The target is the ribonuclease P protein component from Bacteriovoracales.

Target sequence: MSANDFNYLKSKSHFLKNRWLKVYFKVSQKESVNSIVNKSRVGISASKKVGKANIRNICKRTIRESFRLHDVRNCGQDILVIVSPFLFKSFQTKDEGREQLQQAINSIFNQIALKSKNQ

Starting nanobody, numbered sequentially along the chain: QVQLQESGGGLVQAGGSLRLSCTYSGQGYVFLAAGWFRQAPGKERETVATITYSGKTIQYADAVKGRFTISRDNAKDTVYLEMNSLKPEDTAVYYCASSDIIPLGKGVDNWGQGTQVTVSS

The two are predicted to dock like this:
């Protein structure tokens, strides 16, 4: 997802959130996505405040894996996931943080998928 | 700001049924877990039922298994507790709760104001 796509999503999108994530999403406006497959795209913003590079990579891998396995990938949505800088500071171990992240993103992906079916 | 609003409490005779609803409001907020708790006079607040956002993980207190059903409708931002075969021992204030941490027992982030359920013999 490009820097222009990132700014586009933040300025004109629906959002969902919990303590760990803020997620912007909007129906993809690219014609090829709408005309071929209702494919979604996901971008991930994990700033240096989230943690060191290994922590940021855990976030990206966890979110990408959840996206790959979730029906939301077929909902025609452009999705931007912003990770809270407090996520890994709130737990004793990296594994705990990763598990909470997985639950948090799956809950939001479920709601995005539900909202897209009702449109 | 997230607010939880319970409804559906009241007075019912033993053997009767009630359905409690908990609707949450807050711009775009998605909880990881929700549940119902209750507190009878002179007793500590206790867990009645919990449910994850997906609905796939549900837990009940032993005292209510087979009689109560928790469910959620994520399109309506609502959690339900269907209470059947009510007993006088079920008399309590019932509270809706939500959390962004799983399991729910590790901490409740939001409580409702409570709704009274009274079961007469």
């Amino acid at each position: 997802m490009s820097a222009n796509d990132f700014n586009y999503l933040k300025s004109k999108s629906h959002f969902l959130k919990n303590r760990w994530l803020k997620v912007y999403f909007k129906v993809s406006q690219k014609e090829s996505v709408n005309s071929i497959v209702n494919k979604s795209r996901v971008g991930i913003s994990a700033s240096k405040k989230v943690g060191k590079a290994n922590i940021r990579n855990i976030c990206k891998r966890t979110i990408r894996e959840s996206f790959r396995l979730h029906d939301v990938r077929n909902c025609g949505q452009d999705i931007l996931v912003i990770v809270s800088p407090f996520l890994f500071k709130s737990f004793q171990t990296k594994d705990e943080g990763r598990e909470q992240l997985q639950q948090a993103i799956n809950s939001i992906f479920n709601q995005i998928a539900l909202k897209s079916k009702n449109q | 700001q997230v607010q939880l609003q319970e409804s559906g409490g009241g007075l019912v005779q033993a053997g009767g049924s009630l359905r409690l609803s908990c609707t949450y409001s807050g711009q775009g907020y998605v909880f990881l877990a929700a549940g119902w708790f209750r507190q009878a006079p002179g007793k500590e607040r206790e867990t009645v039922a919990t449910i994850t956002y997906s609905g796939k993980t549900i837990q009940y207190a032993d005292a209510v298994k087979g009689r109560f059903t928790i469910s959620r409708d994520n399109a309506k931002d609502t959690v339900y507790l269907e209470m059947n075969s009510l007993k006088p021992e079920d008399t309590a204030v019932y509270y809706c709760a939500s959390s962004d941490i799983i399991p729910l027992g590790k901490g409740v982030d939001n409580w409702g104001q409570g709704t009274q359920v009274t079961v007469s013999s």

All structures and binding outcomes here come from computed predictions, not from measurements.

## Candidate 1: G105P

G105P is predicted to be tolerated, with essentially no change in binding. Neither glycine nor proline at this CDR3 position makes lasting contact with the target, so the loop appears to accept a stiffer residue here without benefiting. The starting design remains the parent sequence.

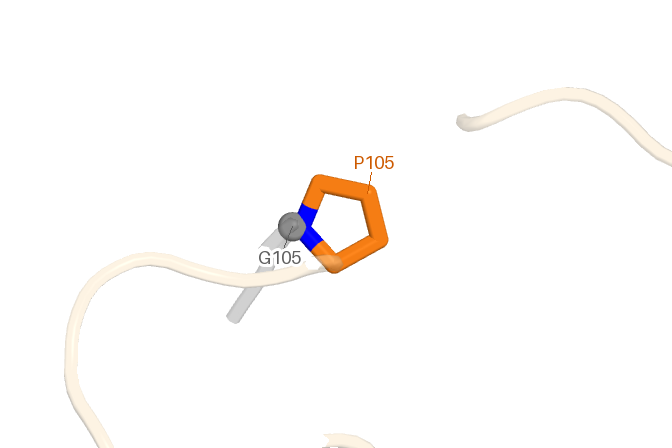
G105P, with no target residue near enough to draw; close-ups show the old side chain in gray, the new one in orange and target residues in blue. Throughout, dashed lines are the polar contacts of just the one model drawn; a bond that most other predictions lack is treated as absent in the text.

## Candidate 2: G28M and I102Q

With G28M and I102Q, predicted affinity decreases. In CDR1, Met28 keeps glycine's backbone hydrogen bond to target Lys17 and adds packing against target Phe15. In CDR3, Gln102 keeps the backbone bond to target Gln100 but trades isoleucine's packing against target Gln103 for a hydrogen bond. Binder Leu32 meanwhile loses touch with target Asn18 and Gln103, which may outweigh the new contacts. Neither swap is kept.

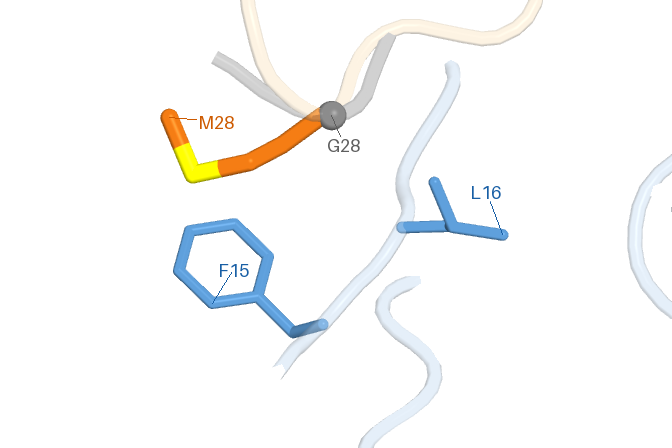
G28M beside target Phe15 and Leu16.

## Candidate 3: L32R, S54G and D100N

The combination of L32R, S54G and D100N is predicted to be severely damaging, and no reliable complex emerges. In the parent sequence, Leu32 of CDR1 lies against target Asn18, Gln103 and Ala104, where a long, charged arginine may fit poorly. Asp100 of CDR3 hydrogen-bonds to the target loop at Arg19 and Trp20, and asparagine removes its charge. Ser54 of CDR2 has no stable contact to lose. The swaps cannot be judged separately, and all are dropped.

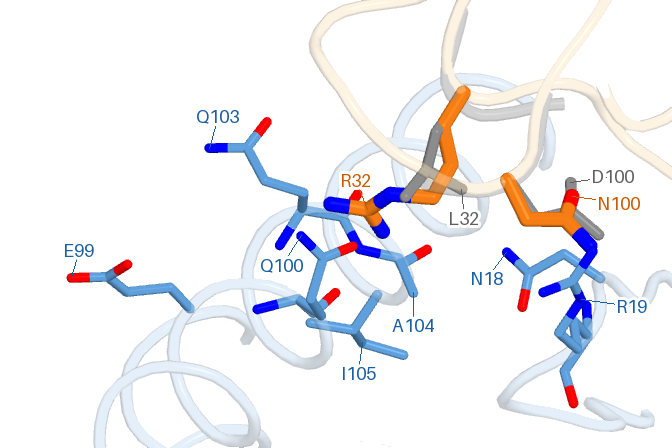
L32R and D100N laid onto the parent's pose, near target Asn18, Arg19, Gln100, Gln103 and Ala104.

## Candidate 4: G28F and S54H

G28F with S54H is predicted to bind far worse, leaving the nanobody's placement uncertain. Binder Gly28 pairs backbone to backbone with Lys17 on a target strand, and phenylalanine could disturb a loop shape that relies on glycine's flexibility. Histidine also adds bulk at binder position 54, so the cause is unresolved. The parent sequence stays.

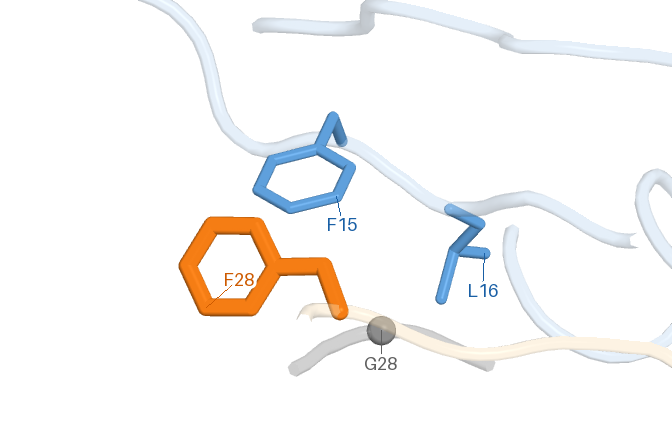
G28F laid onto the parent's pose, beside target Phe15 and Leu16.

## Candidate 5: Y29H and I101A

Together, Y29H and I101A are predicted to boost binding. In CDR1, Tyr29 rests against target Lys17 and Asn18 and hydrogen-bonds to the Arg19 backbone, whereas His29 keeps only the Asn18 contact. In CDR3, Ile101's packing against target Arg19 gives way to an alanine that merely grazes Arg19, Trp20 and Gln100. Binder Leu32 also loses target Asn18. The thinner contacts do not explain the gain, but this candidate becomes the parent sequence.

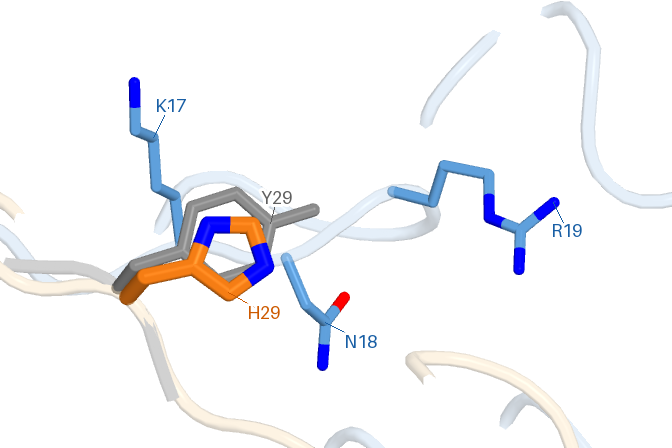
Y29H beside target Lys17, Asn18 and Arg19.

## Candidate 6: D100S

On its own, D100S is predicted to diminish binding sharply, and the complex can no longer be modelled with confidence. Binder Asp100 sits against target Asn18 and Arg19, hydrogen-bonds to the Arg19 backbone and uses its own backbone to bond with Trp20. Serine is shorter and neutral, so it probably cannot anchor CDR3 to this positively charged loop. Asp100 is retained.

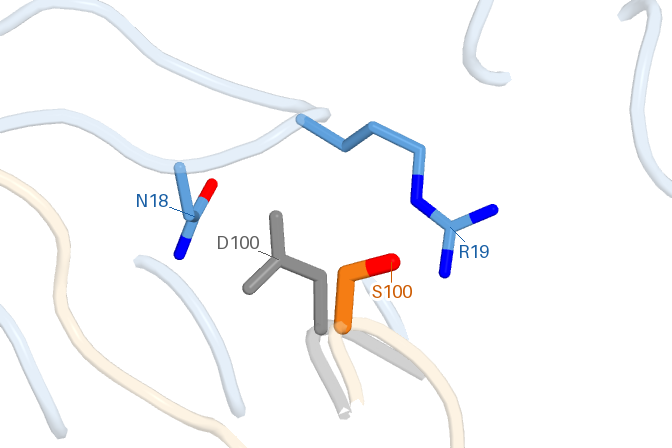
D100S laid onto the parent's pose, near target Asn18 and Arg19.

## Candidate 7: F31P

Predicted affinity increases with F31P. Phe31 in CDR1 has no persistent target contact, and Pro31 only brushes target Ser107. Its neighbour Leu32, however, regains target Asn18 and now reaches Trp20. Proline restricts the backbone and may hold CDR1 in a shape that seats this leucine better. Binder Tyr53 loses its packing against target Asn110, and framework Asn74 loses its backbone bond to target Gln111, apparently at an acceptable cost. Pro31 joins the parent sequence.

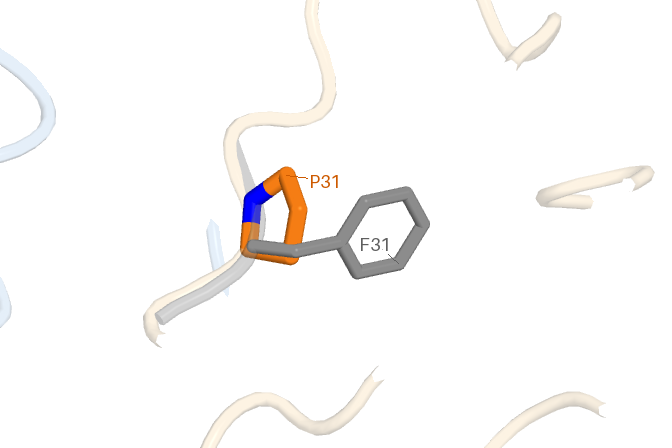
F31P, with no target residue near enough to draw.

## Candidate 8: Y53N, S54N and I102K

Y53N, S54N and I102K together underperform badly in silico, giving no trustworthy binding pose. Tyr53 of CDR2 covers Ser107 and Gln111 on a target helix and hydrogen-bonds to Gln111, a span that asparagine is unlikely to match. Binder Ser54 only skims target Asn110. Lysine at binder position 102 puts a charge where isoleucine lies against target Gln103. Either the lost ring or the new charge could be responsible, and none of the swaps is kept.

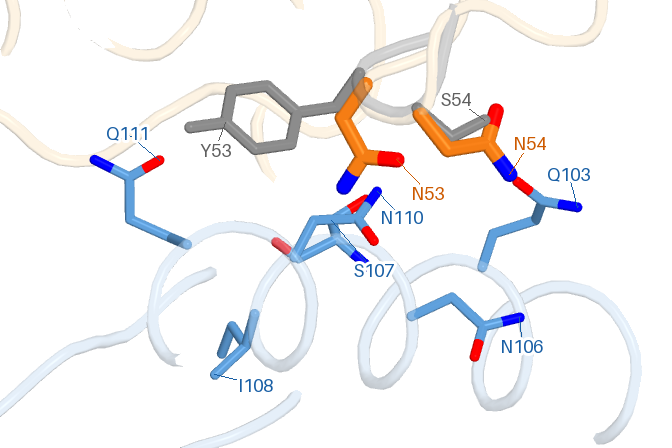
Y53N and S54N laid onto the parent's pose, near target Gln103, Ser107, Asn110 and Gln111.

## Candidate 9: G28L, A101V and I102Y

A steep fall in predicted affinity follows G28L, A101V and I102Y, with no dependable pose to inspect. Leucine replaces the binder glycine paired with target Lys17. Valine adds branching near target Arg19 and Trp20, and tyrosine puts a broad ring where Ile102 meets target Gln100 and Gln103. Crowding in either CDR is plausible. The parent sequence is unchanged.

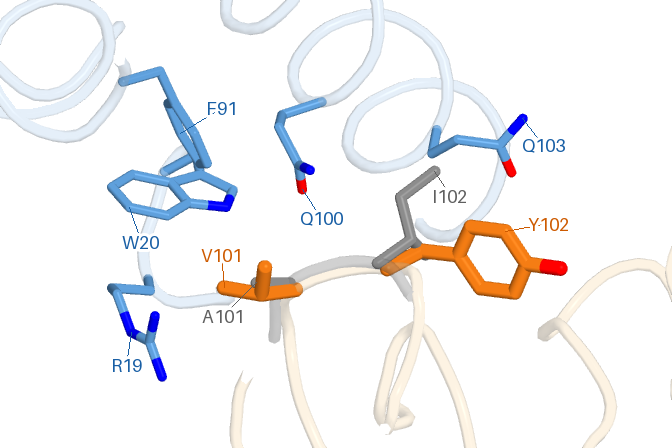
A101V and I102Y laid onto the parent's pose, near target Arg19, Trp20, Phe91, Gln100 and Gln103.

## Candidate 10: G28A and I102M

The pair G28A and I102M is predicted to bind much worse, without a credible complex. Both swaps are chemically mild. Still, even alanine narrows the backbone angles available to binder position 28 opposite target Lys17, and flexible methionine lacks the branched shape that Ile102 presents to target Gln103. Shape may matter at either site, and both swaps are discarded.

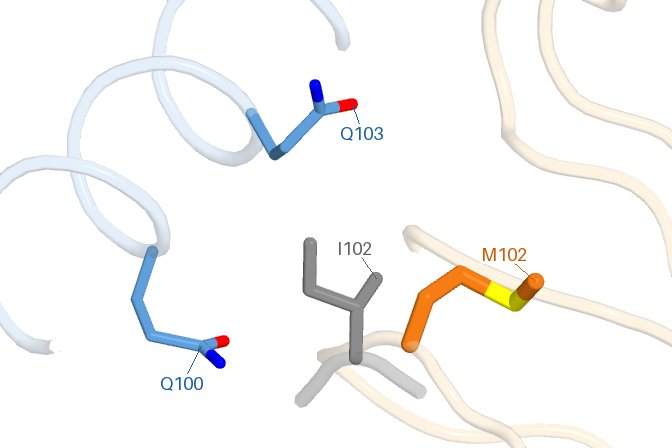
I102M laid onto the parent's pose, beside target Gln100 and Gln103.

## Candidate 11: G28D and T57S

G28D with T57S is predicted to be highly damaging, and no pose is well supported. Aspartate might seem a good partner for target Lys17, but binder Gly28 engages that residue through the backbone. Thr57 in CDR2 has no consistent target contact, which makes the loss of glycine the likelier cause, though it is not isolated. The parent sequence stands.

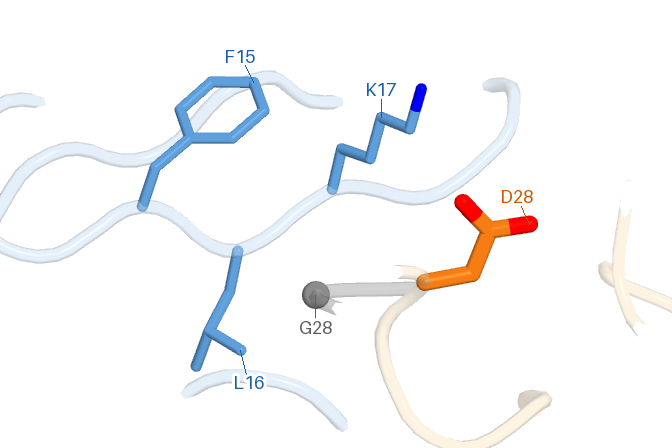
G28D laid onto the parent's pose, near target Phe15, Leu16 and Lys17.

## Candidate 12: A33G and A101I

A33G combined with A101I outperforms the parent sequence in silico. Position 33 in CDR1 stays off the target with either residue. Binder position 101 goes from glancing contact to proper packing against target Arg19 and Trp20, whose long chain and indole ring suit a larger nonpolar partner. This may explain the gain, although isoleucine's earlier removal was also part of a predicted improvement, and Gly33 could help by reshaping CDR1. Both swaps carry forward.

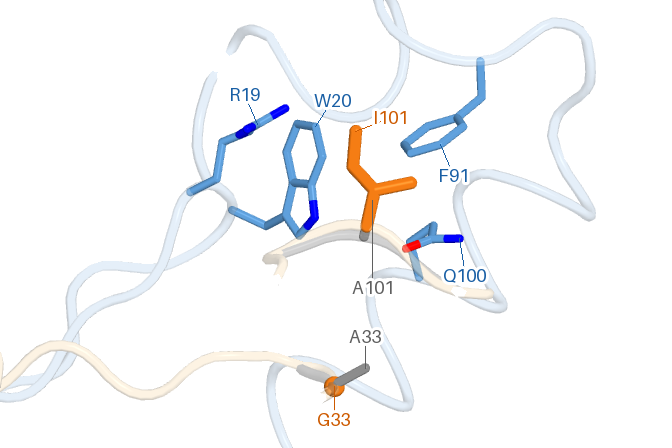
A33G and A101I, with target Arg19, Trp20, Phe91 and Gln100.

## Candidate 13: L32Q and I101L

Predicted affinity drops greatly with L32Q and I101L, and the binding mode becomes uncertain. Binder Leu32 nestles among target Asn18, Trp20, Gln103 and Ala104, where a polar glutamine could be costly to bury. Leu101 remains nonpolar but branches differently from the isoleucine facing target Arg19 and Trp20. The first swap is the larger chemical change, though either could contribute. Both are dropped.

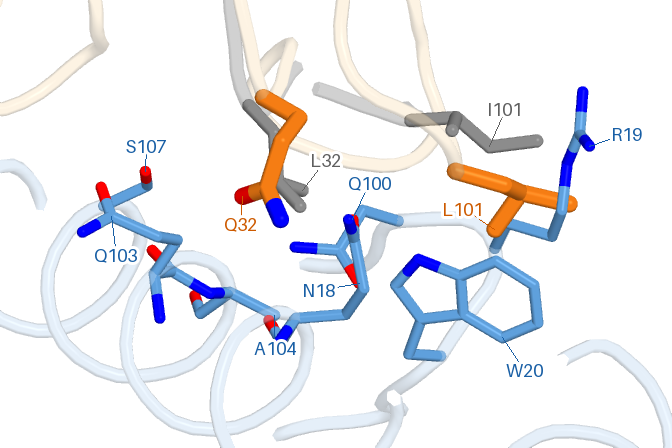
L32Q and I101L laid onto the parent's pose, near target Asn18, Arg19, Trp20, Gln103 and Ala104.

## Candidate 14: Y53W, S54E and I101Y

Y53W, S54E and I101Y are predicted to be advantageous as a set. Binder Trp53 keeps tyrosine's contact with target Ser107 but not its backbone bond to Asn110. Glu54 preserves the hydrogen bond that Ser54 now makes to target Gln103, and also reaches Asn110. Tyr101 retains target Arg19 and Trp20 and extends to Phe91, plausibly because its ring suits this aromatic patch. Binder Pro31 also gains a backbone bond to target Ser107, and Thr52 settles against target Gln103. No single swap can take the credit, and all three enter the parent sequence.

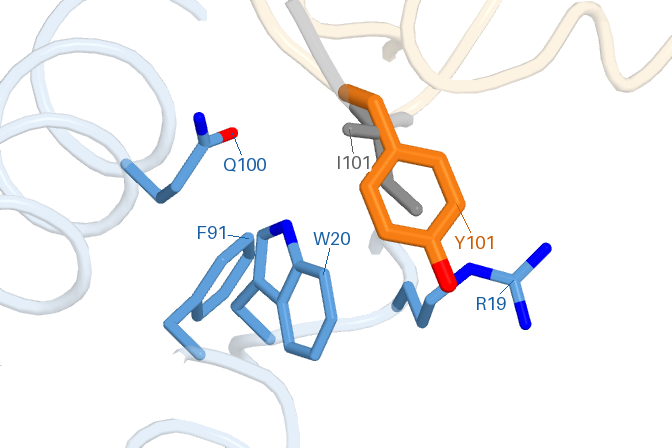
I101Y among target Arg19, Trp20, Phe91 and Gln100.

## Candidate 15: H29Y and Y101T

H29Y and Y101T are predicted to diminish binding greatly. Binder Tyr29 gives up histidine's contact with target Asn18 and only grazes Lys17. The small Thr101 keeps target Phe91 but loses Arg19 and Trp20. Binder Pro31 loses its bond to target Ser107, and Leu32 loses target Trp20 and Gln100. Binder Gln27 gains target Phe15 and Asn74 bonds to target Gln111, but these peripheral contacts seem a poor exchange for central ones. The parent sequence is retained.

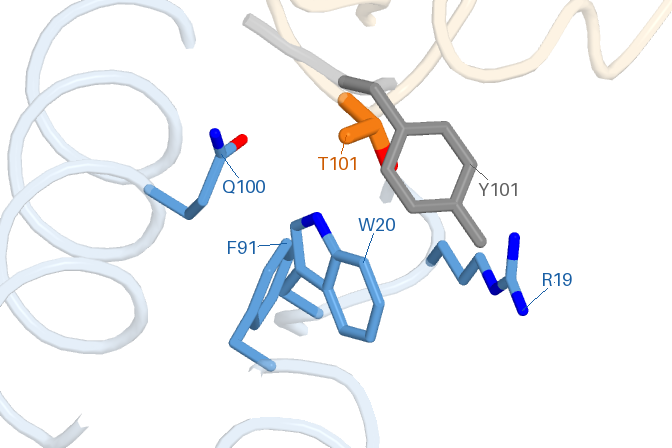
Y101T among target Arg19, Trp20, Phe91 and Gln100.

## Candidate 16: T52I

The single swap T52I is predicted to bind far worse. Thr52 in CDR2 sits snugly against target Gln103, while the larger isoleucine hardly meets it. Binder Pro31, Leu32 and Glu54 also lose their contacts with target Ser107, Gln100 and Asn110, respectively. The extra bulk or the missing hydroxyl probably shifts CDR1 and CDR2 against the helix. Thr52 stays.

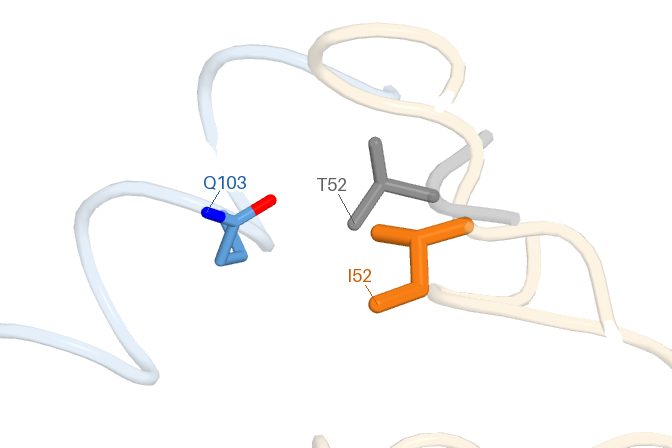
T52I beside target Gln103.

## The resulting design

Candidate 14 is the best overall. It differs from the start by Y29H, F31P, A33G, Y53W, S54E and I101Y, has a confidently modelled interface and is predicted to bind far better.

Final sequence: QVQLQESGGGLVQAGGSLRLSCTYSGQGHVPLGAGWFRQAPGKERETVATITWEGKTIQYADAVKGRFTISRDNAKDTVYLEMNSLKPEDTAVYYCASSDYIPLGKGVDNWGQGTQVTVSS

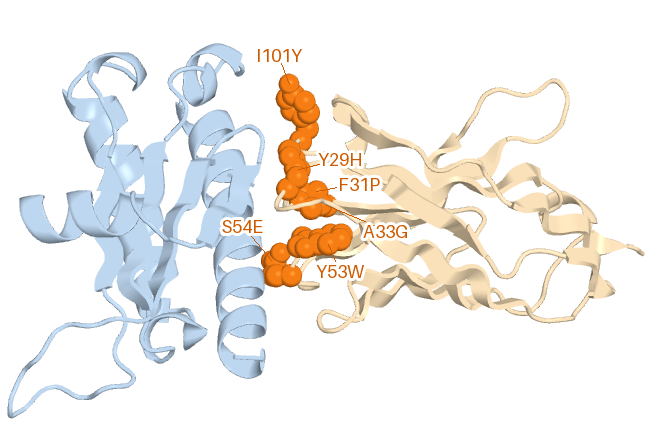
The final complex, with the target in pale blue, the binder in pale orange and side chains that differ from the start as orange spheres.

## What this target wants

Along the target strand and adjoining helix, the predictions favor a closely fitted CDR1. Binder Gly28 and Val30 pair with the Lys17 backbone, Val30 adds nonpolar contact with Leu16, Ser107, Ile108 and Gln111, and His29 meets Asn18. A rigid Pro31 is favored, next to a nonpolar Leu32 that bridges target Asn18, Trp20 and the helix around Ala104.

At the target's Arg19 loop, they favor acidic partners: binder Asp100 for hydrogen bonding and Asp109, never varied, for a salt bridge. Position 101 accepts several sizes, but the best design has a tyrosine spanning target Arg19, Trp20 and Phe91. Against the helix, the favored set is a small, polar Thr52, an aromatic residue at 53, a hydrogen-bonding Glu54 and a branched, nonpolar Ile102.

The clearest swaps to avoid are D100S and T52I, each predicted to be very damaging alone. Every candidate that replaces Gly28, Leu32 or Ile102 also underperforms in silico, but always alongside other swaps, so the case for keeping each is less direct.